Client: The target is a chemoreceptor zinc-binding domain-containing protein from Sulfuricurvum, possibly just one domain of it: MNDIIRDAHSRFTEISRLLQAEAGGEQSYFVHLSEATQNAYVVMNEGMCENTTVCHECAAHRDFLQSMIGIVEDLASGAPLSAAYQTALESYRRKVGEILTKIEGAIASM

The starting nanobody, numbered sequentially along the chain, is: QVQLVESGGGLVQAEGSLRLSCLVSGDSDDVEFEGWYRQAPGKQREFVARILGSDDTVYADSVRGRFTISKDNSKKTLYLQMGSLQPEDTAVYYCRLGVNRYYWGQGTQVTVSS

Computed backbone of the complex, before any changes:
């Protein structure tokens, strides 16, 4: 349990760092973001969501991450950074902040 | 289990047209189609086109104006209408869907001869 929560915190902290660094590093940046997103999805789906007492909204966070996997993989595969993708990435940044706040609250309660 | 079957590929002359289909089979009442991708031999898989949200479409610069992505949710099918085909479009074309996990199909070969 505590290892799962701390692992999730590490995964989302990395995503937050990547999203704040702006999308200047073309394909390699999005490849890293895609890997980080997939790793966070696994931790959420296989660890956090199996332990529902930590996060009541876990399924919604997991489903959101799954939608972002597709978005970020498009960009990693050469999709142009259109306004629609920029909007999706802005939503991703906001959601990661929300998820981190909840995880940090769970850590504080340990 | 959810399966994707791409079809409609083949050999076509330059400036020709093809229509690709991606049929979803299995237990997939709320399948969300992502888009079309392609991979030429020795290259990484690259983005071709996607439907985002309700009706937003995005195309790779190399295909914009020549290709049209569409879907028919009642038939659980994603389409790619390809026009003005060029030899550089030669690749295996894949569709992908995402709802709660990744799925890739086996692909359909498109070969454009000069």
């Amino acid at each position: 349990m505590n290892d799962i929560i701390r692992d999730a915190h590490s995964r989302f902290t990395e995503i937050s760092r990547l999203l704040q660094a702006e999308a200047g590093g073309e394909q390699s940046y999005f490849v890293h973001l895609s890997e980080a997103t997939q790793n966070a999805y696994v931790v959420m789906n296989e660890g956090m969501c199996e332990n529902t007492t930590v996060c009541h909204e876990c399924a919604a966070h997991r489903d959101f991450l799954q939608s972002m996997i597709g978005i970020v993989e498009d960009l990693a595969s050469g999709a142009p950074l259109s306004a629609a993708y920029q909007t999706a990435l802005e939503s991703y940044r906001r959601k990661v902040g929300e998820i981190l706040t909840k995880i940090e609250g769970a850590i504080a309660s340990m | 289990q959810v399966q994707l079957v791409e079809s409609g590929g083949g050999l076509v002359q330059a400036e020709g047209s093809l229509r690709l289909s991606c049929l979803v089979s299995g237990d997939s009442d709320d399948v969300e189609f992502e888009g079309w991708y392609r991979q030429a031999p020795g290259k990484q898989r690259e983005f071709v086109a996607r439907i985002l949200g309700s009706d937003d479409t995005v195309y790779a610069d190399s295909v914009r104006g020549r290709f049209t992505i569409s879907k028919d949710n009642s038939k659980k099918t994603l389409y790619l209408q390809m026009g003005s085909l060029q030899p550089e479009d030669t690749a295996v074309y894949y569709c992908r869907l995402g709802v709660n996990r990744y799925y890739w199909g086996q692909g359909t070969q498109v070969t454009v001869s000069s």

Consultant: Every structure and binding effect here is predicted, and none is measured.

Client: The first round makes Leu52Lys, in the binder's CDR2. What happens?

Consultant: Computed binding goes down sharply. Leu52 rests against the target's Ala84 and Tyr85, whereas the lysine version has no reliable predicted pose. A charge is probably unwelcome on that largely nonpolar patch. The starting design remains the parent, the best so far, on which the next substitution is made.

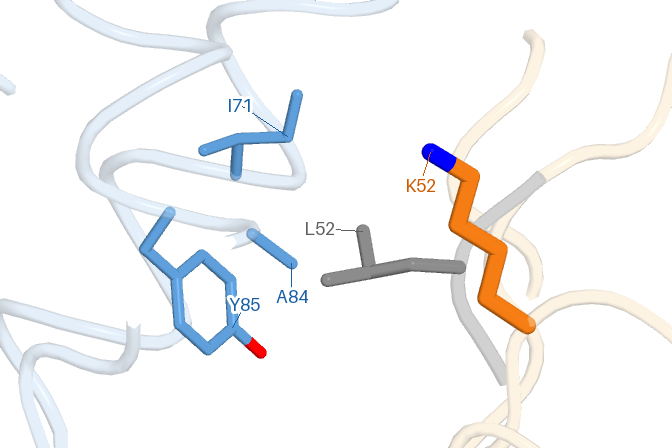
Leu52Lys is shown with the old side chain in gray, the new one in orange, and the target's Ile71, Ala84 and Tyr85 in blue. Only one of the repeated predictions is pictured each time, with dashes for its possible hydrogen bonds; some don't hold up in repeat predictions, and the text doesn't count them.

Client: What about Leu52Asn + Tyr102Phe?

Consultant: The pair comes out far behind in the prediction, with no dependable pose. In the parent, Tyr102 of CDR3 lies against the target's Gly70. I suspect the polar asparagine is a poor replacement for leucine against Ala84 and Tyr85, but the two effects can't be separated.

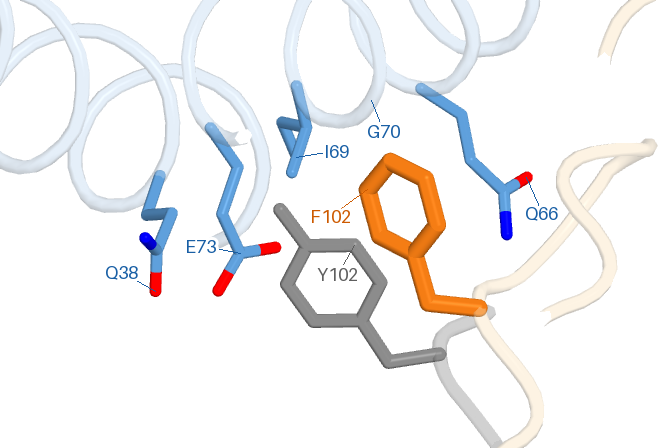
Tyr102Phe is shown with the target's Gln38, Gln66, Ile69, Gly70 and Glu73.

Client: And Asn100Gly + Tyr102His, both in CDR3?

Consultant: Computed binding goes up, and this becomes the parent. Gly100 keeps the hydrogen bond that Asn100 makes to the target's Gln66, since that bond uses the binder's backbone. His102 packs against the target's Ile69, where tyrosine lies on Gly70. The smaller ring may fit this helix better, though this round alone can't assign the credit.

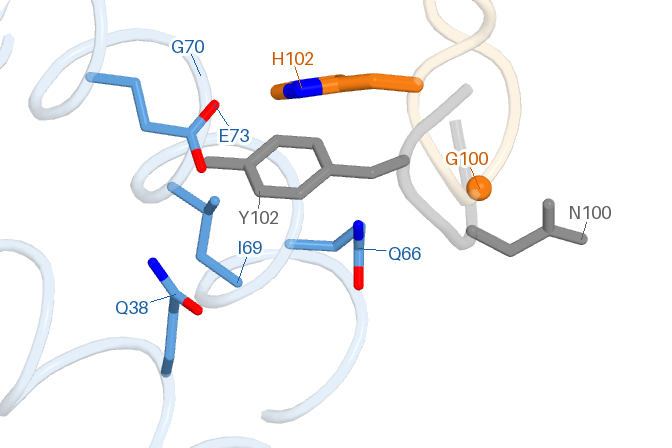
Tyr102His and Asn100Gly are shown with the target's Gln38, Gln66, Ile69, Gly70 and Glu73.

Client: What if Gly100Asn restores the asparagine?

Consultant: Computed binding is about level, so the parent keeps glycine. Asn100 only grazes the target's Gln66, without the backbone hydrogen bond, while the binder's Arg50 gains a hydrogen bond to the target's Gly70 backbone. This variant differs from the start only by His102, which points to histidine as the source of the previous gain.

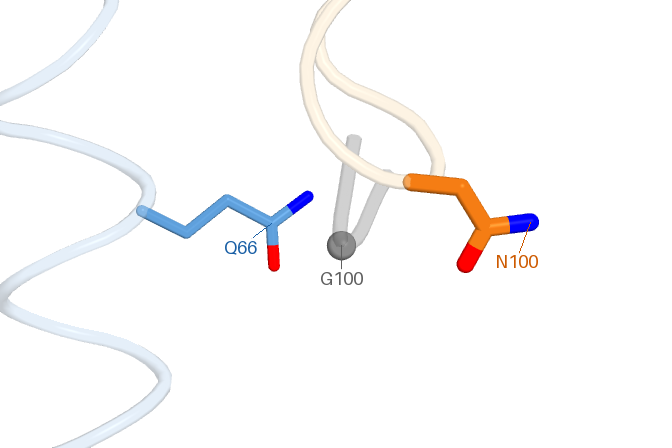
Gly100Asn is shown near the target's Gln66, with the old binder laid onto the new pose.

Client: Does Gly100Gln differ?

Consultant: It comes out about even in the prediction and isn't kept. The backbone bond to the target's Gln66 survives, although the binder's Leu52 loses contact with Tyr85 and its His102 with Ile69. With glycine, asparagine and glutamine faring alike, the side chain here seems to matter little.

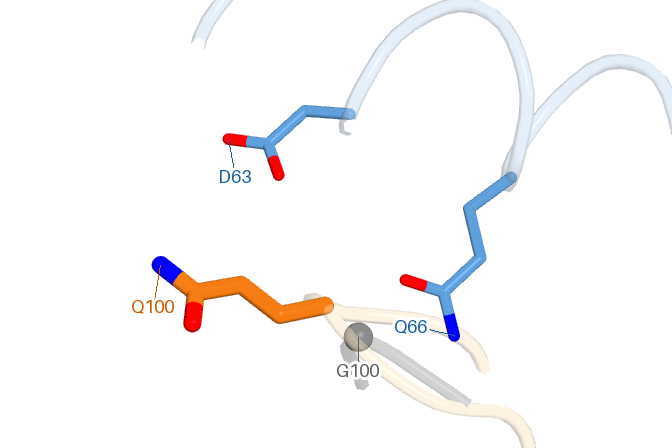
Gly100Gln is shown with the target's Asp63 and Gln66.

Client: How does Arg50Lys + Leu52Tyr do, in CDR2?

Consultant: Computed binding goes a long way down, and no trustworthy pose emerges. The parent's Arg50 forms a salt bridge with the target's Asp74, and its Leu52 covers Ala84 and Tyr85. Lysine alters the reach of the charge and tyrosine adds bulk and a hydroxyl, so either could be responsible.

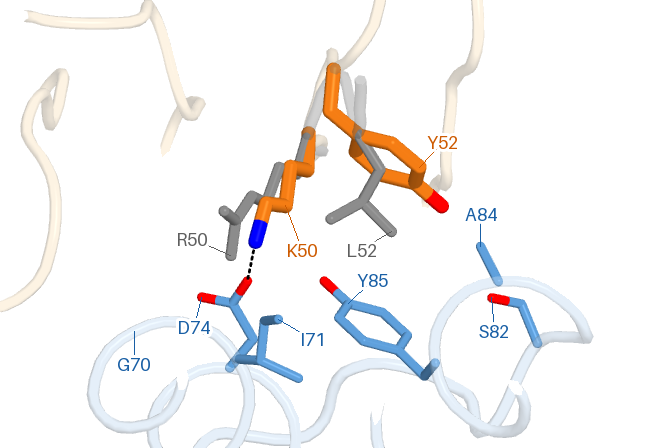
Arg50Lys and Leu52Tyr are shown with the target's Gly70, Ile71, Asp74, Ser82, Ala84 and Tyr85.

Client: What comes of Val58Ser + His102Ser?

Consultant: That design comes out behind in the prediction. Val58, in CDR2, packs against the target's Pro80 and Tyr85, but serine reaches only Tyr85. Ser102 has no lasting contact where histidine meets the target's Ile69, and the binder's Arg96 loses its salt bridge to Asp74. Small polar side chains probably cover too little surface, though neither substitution is tested alone.

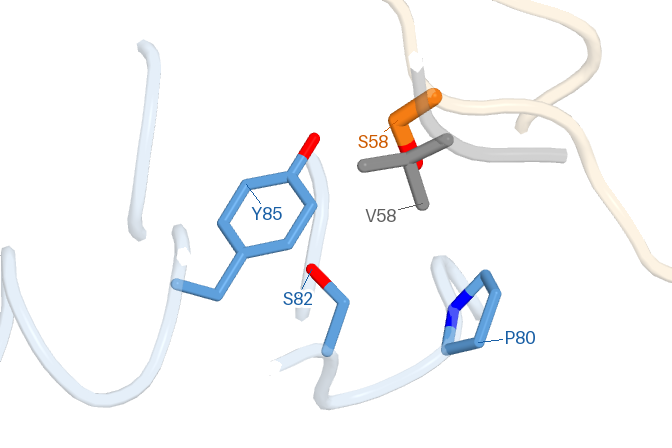
Val58Ser is shown with the target's Pro80, Ser82 and Tyr85.

Client: And Arg96Met, in CDR3?

Consultant: Down goes computed binding, so arginine stays. Arg96 makes salt bridges with the target's Glu73 and Asp74, while methionine, long but uncharged, merely brushes Asp74. The binder's framework Tyr37 gains a hydrogen bond to the Asp74 backbone and contact with Ser77, apparently too little to replace the charge pairing.

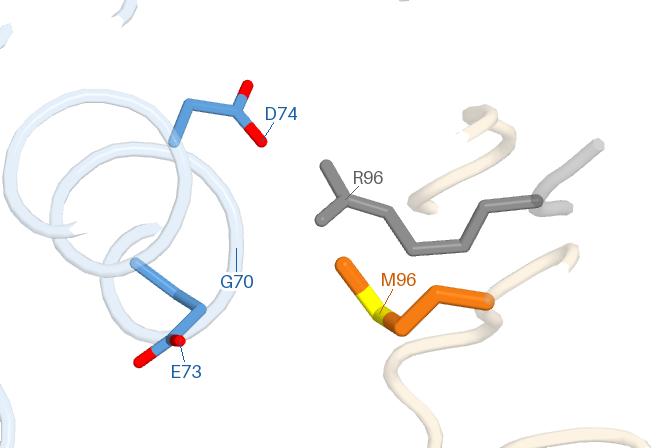
Arg96Met is shown with the target's Gly70, Glu73 and Asp74.

Client: What does Leu52Phe do?

Consultant: It comes out ahead in the prediction and becomes the parent. Phenylalanine keeps leucine's contacts with the target's Ala84 and Tyr85 and also reaches Ile71, suggesting that a broad nonpolar ring fills this patch more fully. The binder's framework Phe47 adds a backbone hydrogen bond to Ser77 and packing against Gly78, while its His102 loses touch with Ile69.

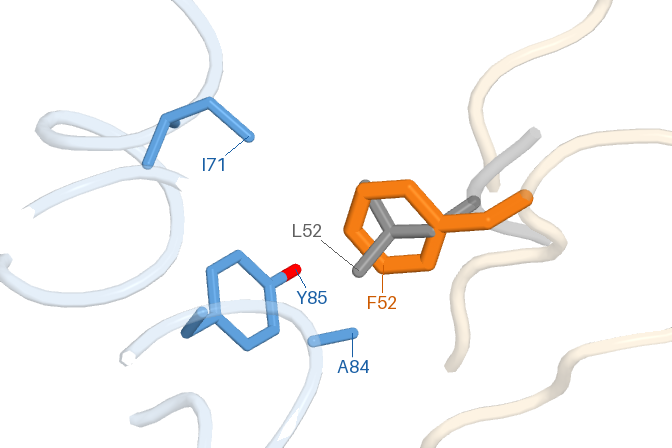
Leu52Phe is shown with the target's Ile71, Ala84 and Tyr85.

Client: And Phe52Met from there?

Consultant: Computed binding goes down, so Phe52 is retained. Methionine still meets the target's Ala84 and Tyr85 but misses Ile71, and the binder's Phe47 gives up both of its new contacts. Being nonpolar seems to be only part of the requirement, with the ring's shape supplying the rest.

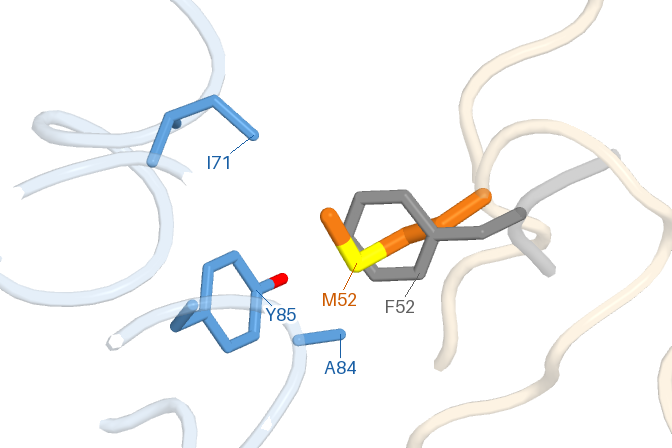
Phe52Met is shown with the target's Ile71, Ala84 and Tyr85.

Client: How about Arg50Thr?

Consultant: The variant comes out well behind in the prediction and has no reliable pose. Threonine is short and neutral, so it cannot reproduce arginine's salt bridge to the target's Asp74. That bridge may be an anchor for the whole interface.

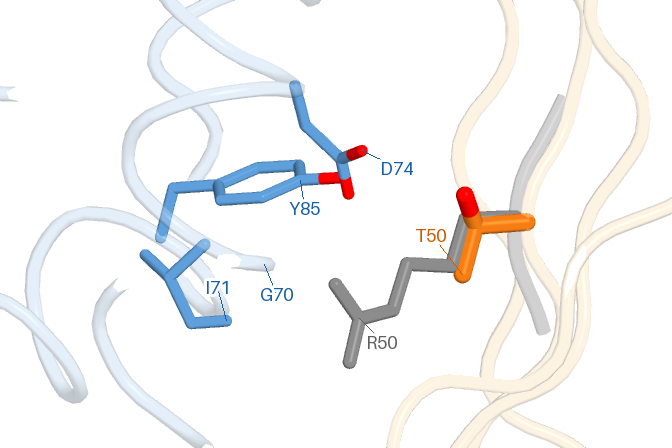
Arg50Thr is shown with the target's Gly70, Ile71, Asp74 and Tyr85, the variant laid onto the earlier design's pose.

Client: What about Arg50Met + Val58Ile?

Consultant: Computed binding goes down steeply, again without a credible pose. Methionine offers much of arginine's length but no charge for the target's Asp74. The parent's Val58 sits against the target's Pro80, Ser82 and Tyr85, and whether the larger isoleucine suits that spot can't be judged from this pair.

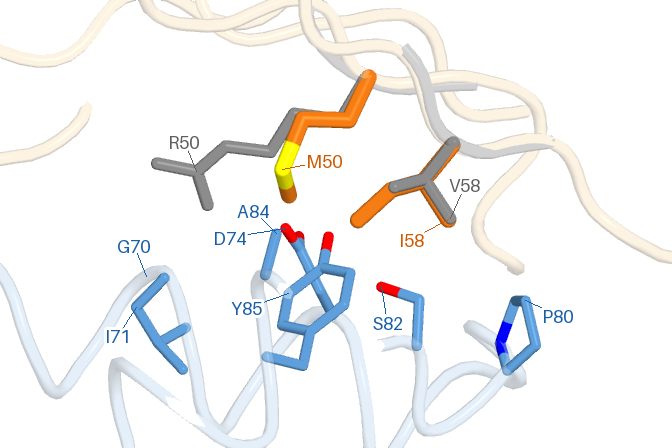
Val58Ile and Arg50Met are shown with target residues including Asp74, Pro80, Ser82 and Tyr85, the variant laid onto the earlier design's pose.

Client: And Arg50Lys by itself?

Consultant: It comes out far behind in the prediction. Lysine still forms a salt bridge with the target's Asp74, and the only contact lost is between the binder's Phe47 and the target's Gly78, which hardly explains so large a drop. I infer that charge is insufficient, and that arginine's reach and flat guanidinium group, able to donate several hydrogen bonds, matter too. Lysine may also account for the result of its earlier pairing with Tyr52, leaving tyrosine an open question.

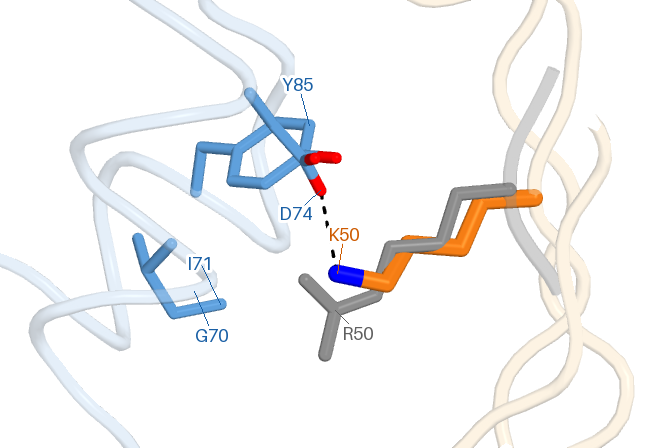
Arg50Lys is shown with the target's Gly70, Ile71, Asp74 and Tyr85.

Client: What happens with Arg50Gly?

Consultant: Computed binding goes down heavily, and the pose is unresolved. Glycine leaves no side chain to pair with the target's Asp74. Like threonine and lysine, it suggests a specific need for arginine, which the parent keeps.

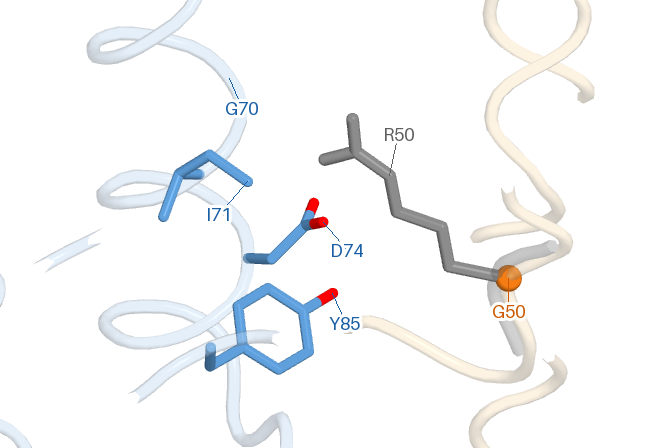
Arg50Gly is shown with the target's Gly70, Ile71, Asp74 and Tyr85, the variant laid onto the earlier design's pose.

Client: How does Gly98Leu fare, in CDR3?

Consultant: Computed binding goes up, making this the new parent. Gly98 has no consistent contact, and leucine only skims the target's Gln66 and Ser67. The binder's His102 regains its packing against Ile69 and loses a hydrogen bond to the Gly70 backbone. Leucine might steady the loop, being less flexible than glycine, but these light contacts don't establish the cause.

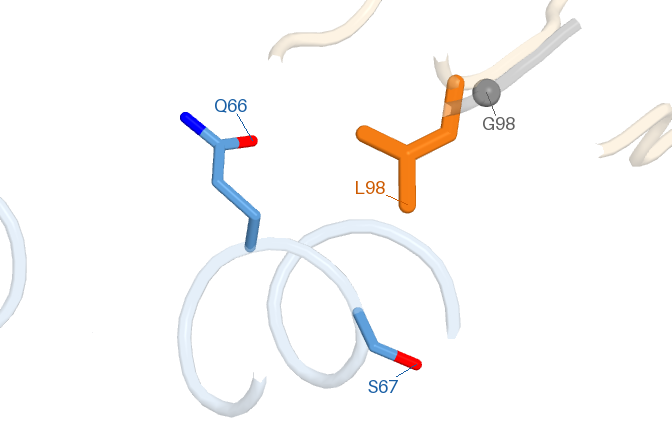
Gly98Leu is shown with the target's Gln66 and Ser67.

Client: And Glu34Leu + Asp56Val, in CDR1 and CDR2?

Consultant: Together they come out behind in the prediction and are dropped. Leu34 loses glutamate's faint contact with the target's Gly70, while Val56 just reaches Ala84, where aspartate has no stable contact. The binder's Tyr37 gains packing against Ser77, but its Arg96 loses the Asp74 salt bridge and both its hydrogen bond and packing with Gly70. Disturbing Arg96 is a plausible cause, though I can't say which substitution does it.

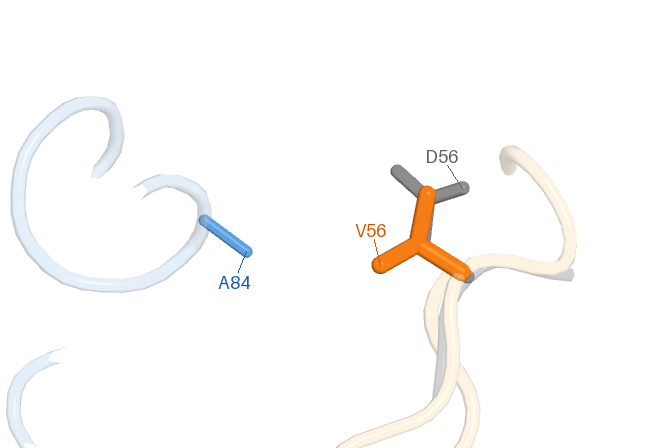
Asp56Val is shown with the target's Ala84.

Client: What about Val31Ile + Glu32Asp, in CDR1?

Consultant: Computed binding is essentially unchanged, and the parent stays. Neither position keeps a contact with the target, before or after. The binder's Arg50 picks up packing against Tyr85 and its Leu98 against Gln66, with no evident benefit.

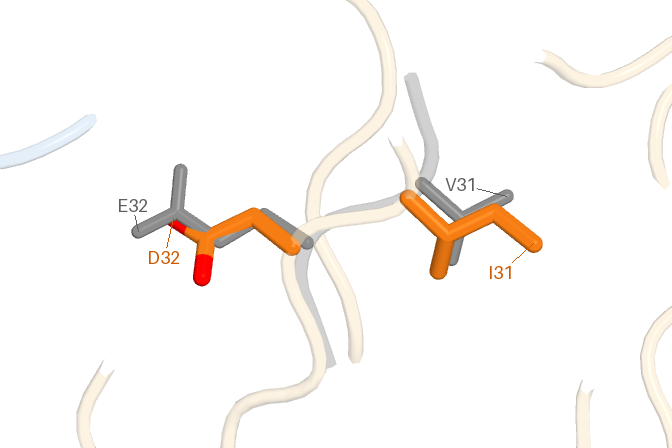
Val31Ile and Glu32Asp are shown, with no target residue close enough to be drawn.

Client: And Glu32Asp alone?

Consultant: It comes out level with the parent in the prediction and isn't adopted. Shortening the side chain preserves its charge, and neither version engages the target, so there is probably little to gain or lose.

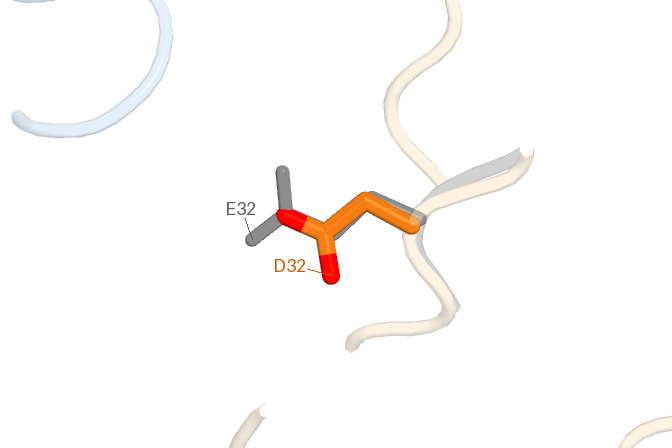
Glu32Asp is shown, with no target residue near enough to appear.

Client: What does Gly53Glu do, in CDR2?

Consultant: Computed binding stays much the same, so glycine is kept. Although this position adjoins the binder's Phe52, neither glycine nor glutamate makes a persistent contact with the target. The added charge presumably stays clear of the interface.

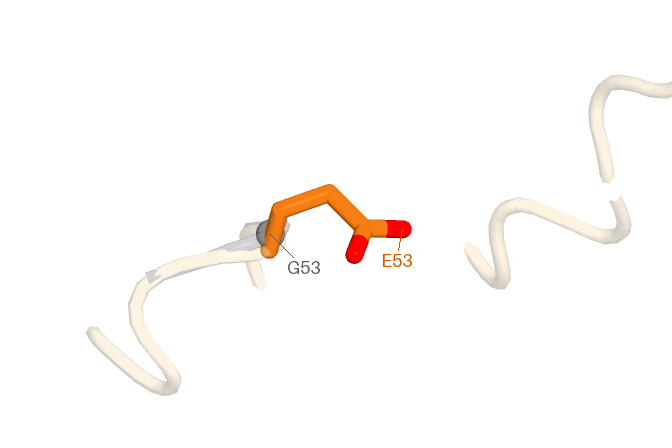
Gly53Glu is shown, with no target residue within drawing range.

Client: Which design is best overall?

Consultant: The one carrying Leu52Phe + Gly98Leu + Asn100Gly + Tyr102His. It comes out far ahead of the start in the prediction, with a confidently modelled interface. Its sequence is: QVQLVESGGGLVQAEGSLRLSCLVSGDSDDVEFEGWYRQAPGKQREFVARIFGSDDTVYADSVRGRFTISKDNSKKTLYLQMGSLQPEDTAVYYCRLLVGRHYWGQGTQVTVSS

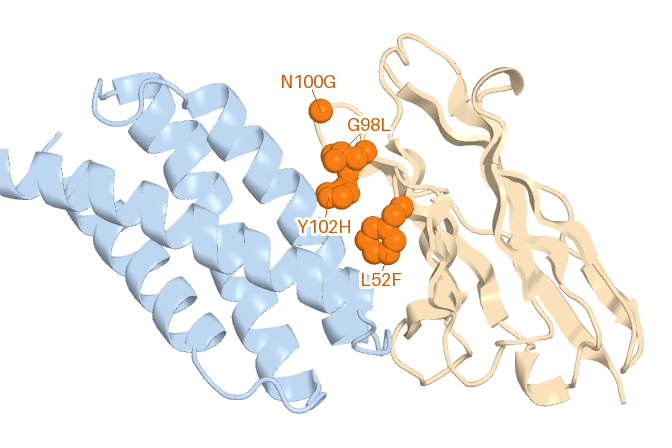
The whole final complex is shown with the target in pale blue, the binder in pale orange, and side chains that differ from the start as orange spheres.

Client: So what does this target want from a binder?

Consultant: The predictions favor an interface built around the target's Asp74, with salt bridges from the binder's Arg50 and Arg96 and a hydrogen bond from Tyr37. Nonpolar side chains surround it. The binder's Phe52 covers Ile71, Ala84 and Tyr85, its Val58 meets Pro80, Ser82 and Tyr85, and its Phe47 lies along Asp74 and Ser77 through Pro80. Tyr37 and Phe47 are never varied, so their importance rests on contacts alone.

In CDR3, the predictions favor histidine at 102, against the target's Ile69, and leucine over glycine at 98. Binder positions 31, 32, 53 and 100 tolerate the substitutions tried. They argue against replacing Arg50, even with lysine, removing the charge at 96, or putting lysine or methionine in place of the ring at 52. Less certainly, since the evidence comes from paired substitutions, they disfavor asparagine at 52, serines at 58 and 102, and swapping both acidic residues at 34 and 56 for nonpolar ones.